# Mutating a minibinder against a MerR-type HTH protein

The target is an HTH merR-type domain-containing protein from Actinomycetes.

Target sequence: MRISELARAAGVGISTVRFYERRGLVTPTARTHGGYRHYDREALRRLKFVRRAQRLGFTLAEVEQILAVSGATDDDFGDVITEKVAEIEQRLRDLDRVRLALLEVAATGVQEQCPIIAALD

Starting minibinder: SIPAEIAKSLPTPVDKIFYILLVMLKMSAEERKELLKELRKAMPDKHEEFFHFIGDVADYAVSQGITSAEDLERLLQHELDTAPPERKELILN

In silico complex, binder last:
Amino acid sequence: MRISELARAAGVGISTVRFYERRGLVTPTARTHGGYRHYDREALRRLKFVRRAQRLGFTLAEVEQILAVSGATDDDFGDVITEKVAEIEQRLRDLDRVRLALLEVAATGVQEQCPIIAALD
Amino acid sequence: SIPAEIAKSLPTPVDKIFYILLVMLKMSAEERKELLKELRKAMPDKHEEFFHFIGDVADYAVSQGITSAEDLERLLQHELDTAPPERKELILN
């Protein structure tokens, strides 16, 4: 597929695909043949992985580490993954507190000590 | 050059980018590369990603036959809105 098709399928702009390519996160299958870049299904899967990881709060540096150590020892991956899982679990608990506060407001109305304000502090 | 001087005087990074892209719509690929070299010299405080972003968006806009400011602005907004936050900071700061 061409860069525009890849970008559309992944929900990102063209310049973002180029940015990930320059950082080695996405690789075209062919770079010659009139100068056009061609991407396969594996490039699309990797781009979707990178985008999903960033939406979950991984930094680009963390994503690069995960992808660069493919075939490396599990210890390097284990530490990064363990720390990220703990961060995600904490975010889930925080979101659940906000969810519960919203449900309380819906059931009882706004009070002088609003649970949403307390949960956001 | 005149385009580089005008771009420097614009108040926001988005204004600079939009003006540069407008100028580039009527340039050849070689002319755009030369303007980017001039812009790097004129704006040494900008991150390299600022110039990569402009080059990538201009190349795409020209390849798609974009000729109107309205279509260019729409493309520019989409490219900025879908940029990862870390990249967007490098482009705009």

All structures and binding effects here are computed estimates, untested by experiment.

## Round 1: H78F+E79D

In binder helix 5, H78 grazes target V12 and G13. Its neighbor E79 rests against target G13 and I14, hydrogen-bonding to S15 and the backbone of I14 and S15. Does H78F+E79D help or harm binding?

Prediction: It helps, and this design becomes the reference for further mutations.

F78 settles against target V12 and G13, while the shorter D79 keeps the hydrogen bonds but stops packing against I14. Phenylalanine may suit that nonpolar patch, though this round cannot separate the mutations.

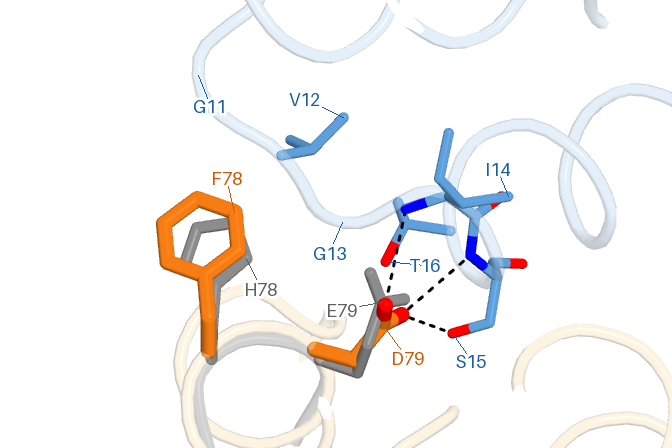
H78F+E79D beside target G11 through T16, with old side chains gray, new ones orange and target residues blue. The close-ups each come from a single predicted structure, whose polar contacts are dashed; only those that persist from model to model count as bonds in the text.

## Round 2: E49R

E49, in binder helix 4, lies against target F19 and forms a salt bridge with R22. Which direction does binding move with E49R?

Prediction: Sharply downward.

The model finds no reliable placement for this binder. Reversing the charge probably turns attraction to target R22 into repulsion.

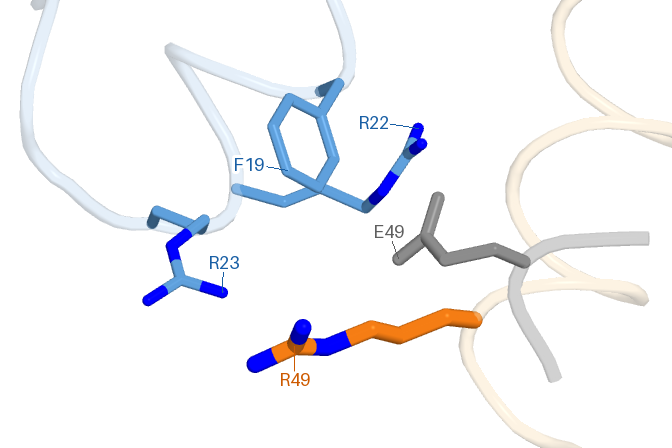
E49R overlaid on the reference pose, near target F19, R22 and R23.

## Round 3: A83R

A83, in the loop between binder helices 5 and 6, only brushes target T16. True or false: A83R strengthens binding.

Prediction: False; binding gets much weaker.

No convincing complex emerges. Alanine's slight contact does not explain the loss, but there may be no room for a long, charged side chain.

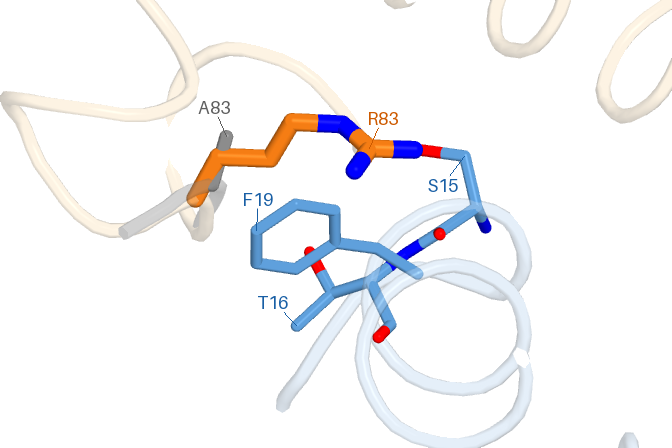
A83R overlaid on the reference pose, near target S15, T16 and F19.

## Round 4: Y60F+P84L

Y60, in binder helix 4, touches target S4 and I14, while the binder's loop residue P84 nestles against target T16, F19 and Y20. If the reference acquires Y60F+P84L, where does binding go?

Prediction: Far downward, most likely.

The binding arrangement becomes uncertain. Losing tyrosine's hydroxyl, proline's rigidity or both could be responsible.

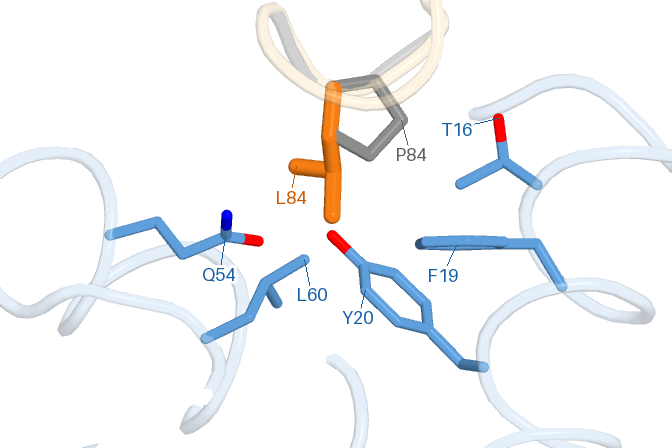
P84L overlaid on the reference pose, near target T16, F19 and Y20.

## Round 5: R87L

R87, in binder helix 6, contacts target S15 and F19 and hydrogen-bonds to the side chain and backbone of S15. It also sits near target R22. How does R87L look for binding?

Prediction: Very promising. Binding improves greatly, and R87L joins the reference.

L87 keeps contact with target F19, although the hydrogen bonds disappear and binder D56 no longer leans on target S15. Removing a positive charge near R22 while giving F19 a nonpolar partner probably outweighs those losses.

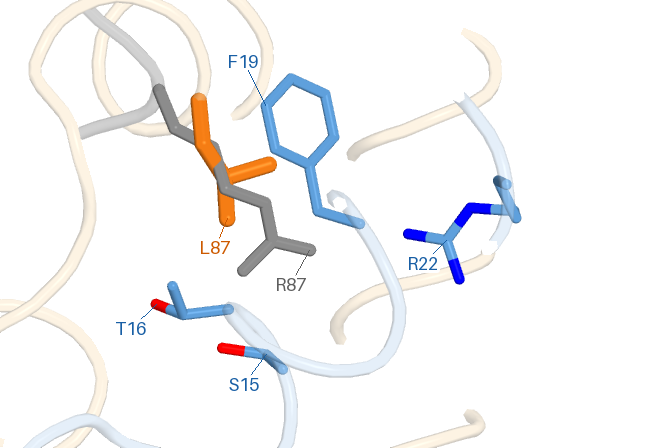
R87L beside target S15, T16, F19 and R22.

## Round 6: H52Y

H52, in binder helix 4, rests against target R22. Is binding gained or reduced with H52Y?

Prediction: Greatly reduced.

The model cannot place the binder with confidence. Tyrosine often pairs well with arginine, but its larger ring may not fit here.

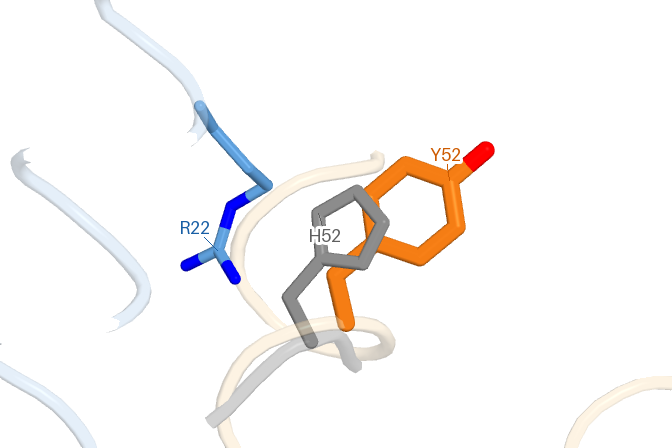
H52Y overlaid on the reference pose, near target R22.

## Round 7: E86L+L87E

In binder helix 6, E86 touches target L60 and hydrogen-bonds to its backbone and to Q54. Binder L87 meets target F19. Does E86L+L87E help or harm binding?

Prediction: It harms binding severely.

No dependable pose results. The swap preserves net charge, but plausibly puts each side chain in unsuitable surroundings: leucine facing hydrogen-bond partners, glutamate facing a hydrophobic ring. Either could account for the loss.

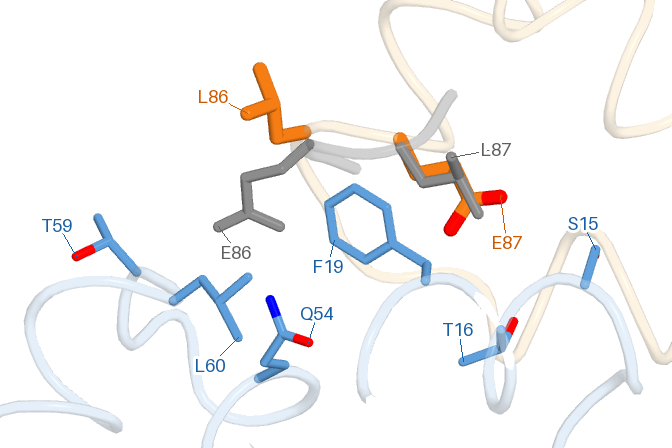
E86L+L87E beside target F19, Q54, T59 and L60.

## Round 8: P84Y

The binder's loop residue P84 sits against target T16, F19 and Y20. Which way does binding move with P84Y?

Prediction: Steeply downward.

The complex is no longer well defined. Despite its aromatic neighbors, this site may need proline's compact, rigid ring, which would also fit the result with leucine in round 4.

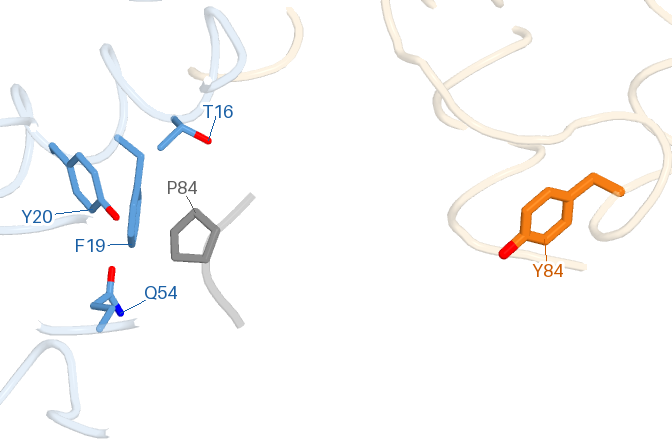
P84Y overlaid on the reference pose, near target T16, F19 and Y20.

## Round 9: E49R

The reference now carries L87, and its E49 still touches target F19 and pairs with R22. True or false: E49R strengthens binding in this background.

Prediction: False; binding is again far weaker.

As in round 2, no trustworthy pose appears. Removing binder R87 apparently does not make another positive charge near target R22 tolerable.

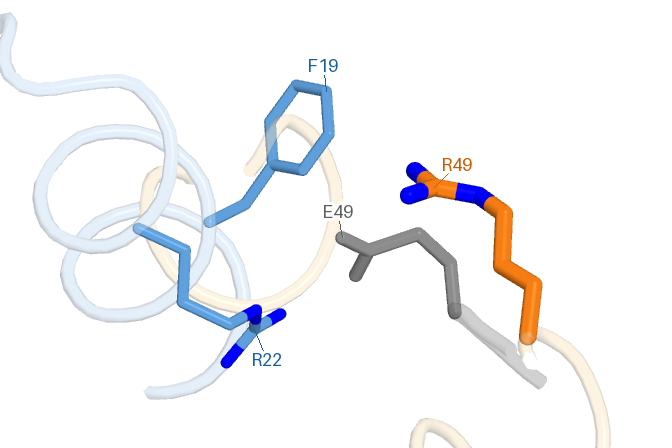
E49R overlaid on the reference pose, near target F19 and R22.

## Round 10: E49V

Valine offers a small, neutral side chain where binder E49 meets target F19 and R22. If the reference takes on E49V, where does binding go?

Prediction: Most likely a long way down.

The binder's placement is unresolved. Since a neutral residue also fares badly, the salt bridge itself probably matters, though valine's poor fit in helices could contribute.

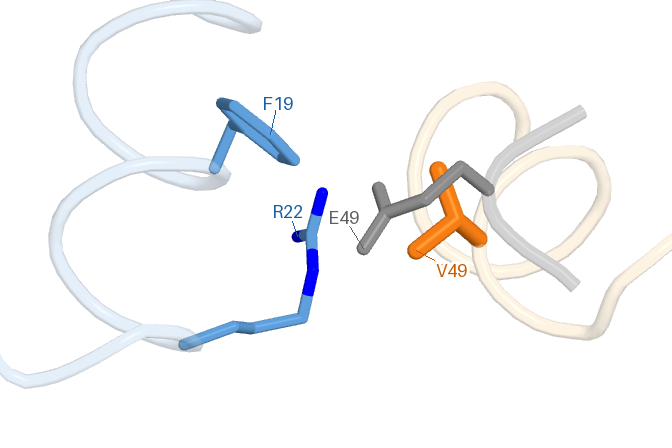
E49V overlaid on the reference pose, near target F19 and R22.

## Round 11: E86W

Binder E86 lies against target L60, hydrogen-bonding to its backbone and to Q54. How does E86W look for binding?

Prediction: Poor; binding deteriorates greatly.

The model offers no credible complex. Tryptophan adds bulk and cannot accept hydrogen bonds as glutamate does. Leucine in round 7 lacks that ability too, suggesting that these polar contacts matter.

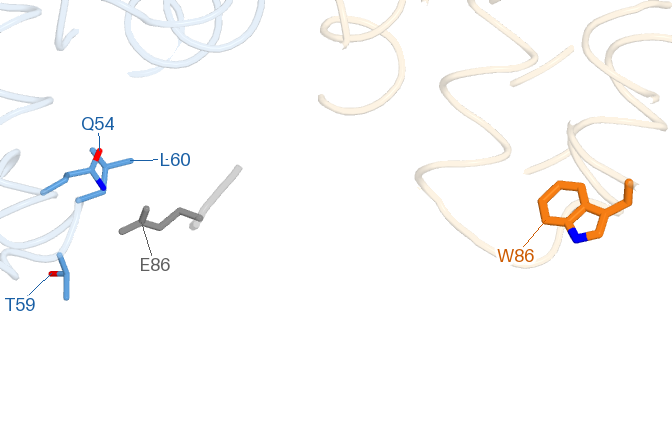
E86W overlaid on the reference pose, near target Q54, T59 and L60.

## Round 12: H52R+D79P

Binder H52 contacts target R22. Binder D79 touches target G13 and hydrogen-bonds to S15 and the backbone of I14 and S15. Is binding gained or reduced with H52R+D79P?

Prediction: Reduced, by a wide margin.

There is no reliable pose to inspect, and either mutation could be responsible. Arginine brings a like charge toward target R22, while proline removes the hydrogen-bonding carboxylate and may distort binder helix 5.

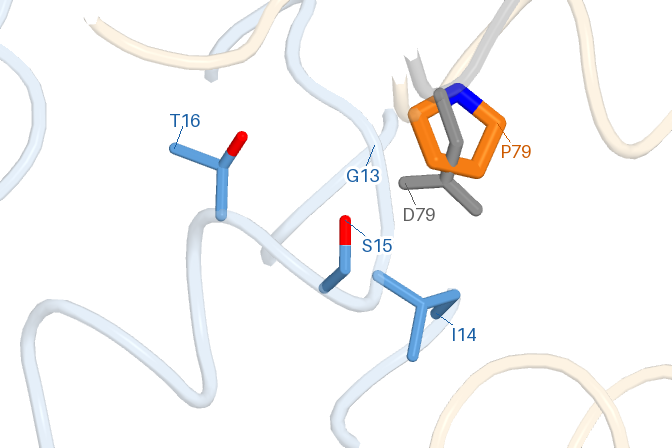
D79P overlaid on the reference pose, near target G13 through T16.

## Round 13: D79E

Binder D79 sits on target G13, with hydrogen bonds to I14 and S15. D79E restores the starting residue, one carbon longer. Does it help or harm binding?

Prediction: It helps, and the reference now carries E79 alongside F78 and L87.

E79 keeps the hydrogen bonds and regains packing against target I14. Elsewhere, binder L90 comes to rest on target F19. The extra reach probably gives a closer fit. This also suggests that round 1's gain comes from H78F, although the background has since changed.

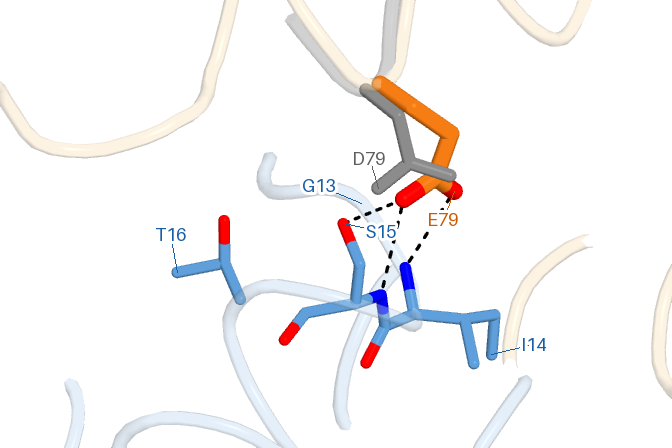
D79E beside target G13, I14, S15 and T16.

## Round 14: E79Y+L87I

Binder E79 contacts target G13 and I14 and hydrogen-bonds to I14 and S15, while binder L87 leans on target F19. Which direction does binding move with E79Y+L87I?

Prediction: Far downward.

The model cannot settle on a binding mode. Tyrosine probably cannot reproduce the carboxylate's hydrogen bonds, but isoleucine's different branching may also hurt.

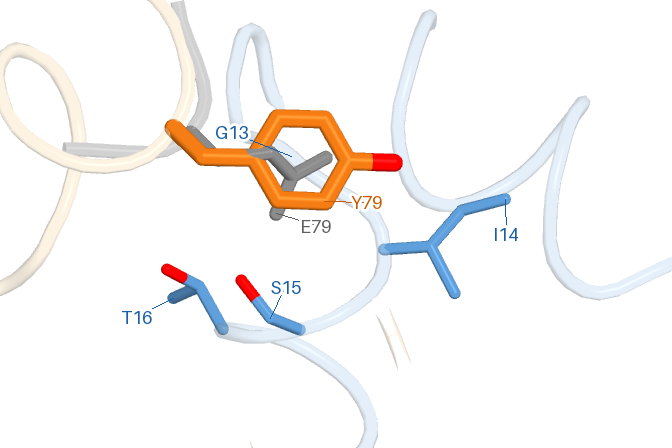
E79Y beside target G13, I14, S15 and T16.

## Round 15: T82V

T82, in binder helix 5, touches target V12 and hydrogen-bonds to the G13 backbone. Valine has a similar shape, with a methyl replacing the hydroxyl. True or false: T82V strengthens binding.

Prediction: False; binding gets weaker.

V82 loses the hydrogen bond and only skims target V12, G13 and T16. Binder F78 also loses its packing against V12 and G13, so the hydroxyl seems to hold this stretch of helix against the target loop.

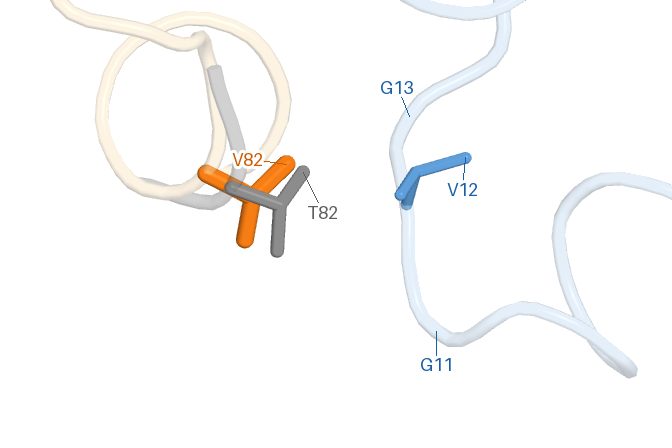
T82V beside target G11, V12 and G13.

## Round 16: D56Y

D56, in binder helix 4, lies against target R18 and forms salt bridges with R18 and R22. If the reference acquires D56Y, where does binding go?

Prediction: Downward, most likely.

Y56 contacts and hydrogen-bonds to both arginines, but the salt bridges vanish, and binder E79 stops packing against target I14. Neutral contacts appear to be an incomplete substitute for charge pairing.

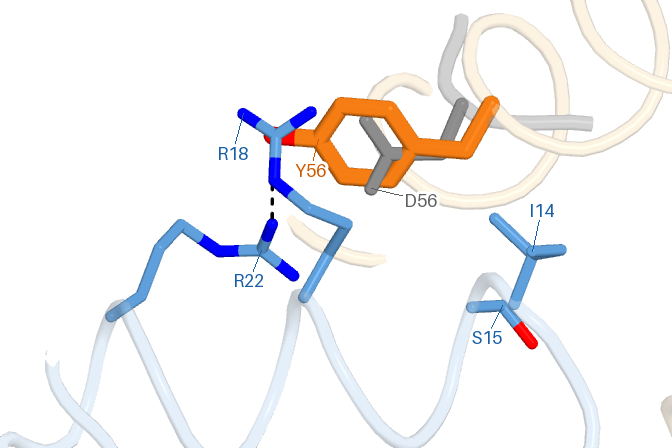
D56Y beside target I14, S15, R18 and R22.

## Round 17: D56W

Binder D56 still pairs with target R18 and R22 in the reference. Tryptophan offers a broad ring of the kind arginines can stack on. Is binding gained or reduced with D56W?

Prediction: Reduced.

W56 rests against target R18 without salt bridges or hydrogen bonds. Both aromatic replacements thus point to a preference for negative charge here.

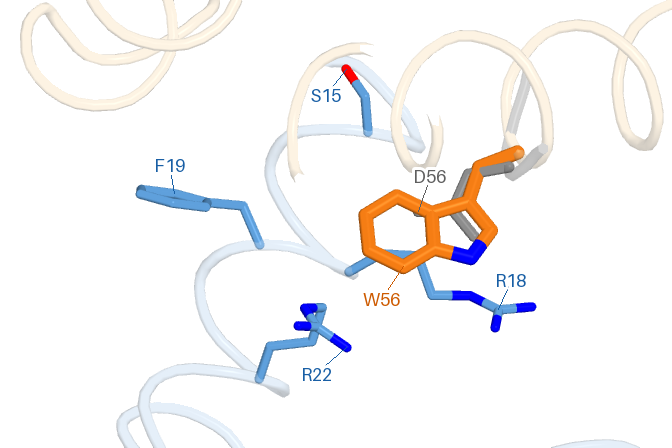
D56W beside target S15, R18, F19 and R22.

## The final design: H78F+R87L

The best design is the reference from round 13, predicted to bind far better than the start, with a confidently modeled interface. It keeps H78F and R87L, and position 79 is back to glutamate.

Final sequence: SIPAEIAKSLPTPVDKIFYILLVMLKMSAEERKELLKELRKAMPDKHEEFFHFIGDVADYAVSQGITSAEDLERLLQFELDTAPPELKELILN

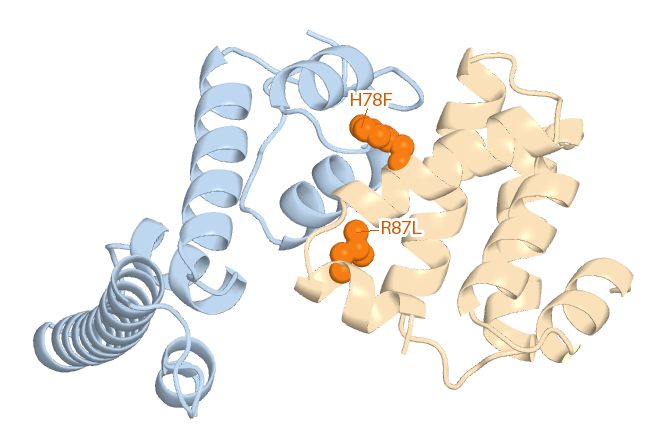
The final complex, with the target pale blue, the binder pale orange and the H78F+R87L side chains as orange spheres.

## What this target wants from a binder

The predictions favor acidic side chains facing target R18 and R22, supplied by binder E49 and D56. Along the same helix, binder H52, F53 and Y60 rest against target R22, S15 and I14, respectively. Histidine is preferred to tyrosine at 52, while F53 is never varied and Y60 never alone.

Around target V12 through S15, the models favor nonpolar packing combined with backbone hydrogen bonds. That means a binder with glutamate's reach at 79, threonine's hydroxyl at 82 and probably phenylalanine at 78.

Target F19 is predicted to prefer nonpolar company, from the binder's compact P84 and its leucines L87 and L90. Nearby, binder E86 supplies a hydrogen-bond acceptor for target Q54 and the L60 backbone.

The predictions argue against positive charge near target R22, bulky residues at binder loop positions 83 and 84, and trading the polar groups at 49, 56, 82 or 86 for hydrophobic or aromatic ones. Position 87 is where that trade pays off in the models, probably because it also removes a repulsion.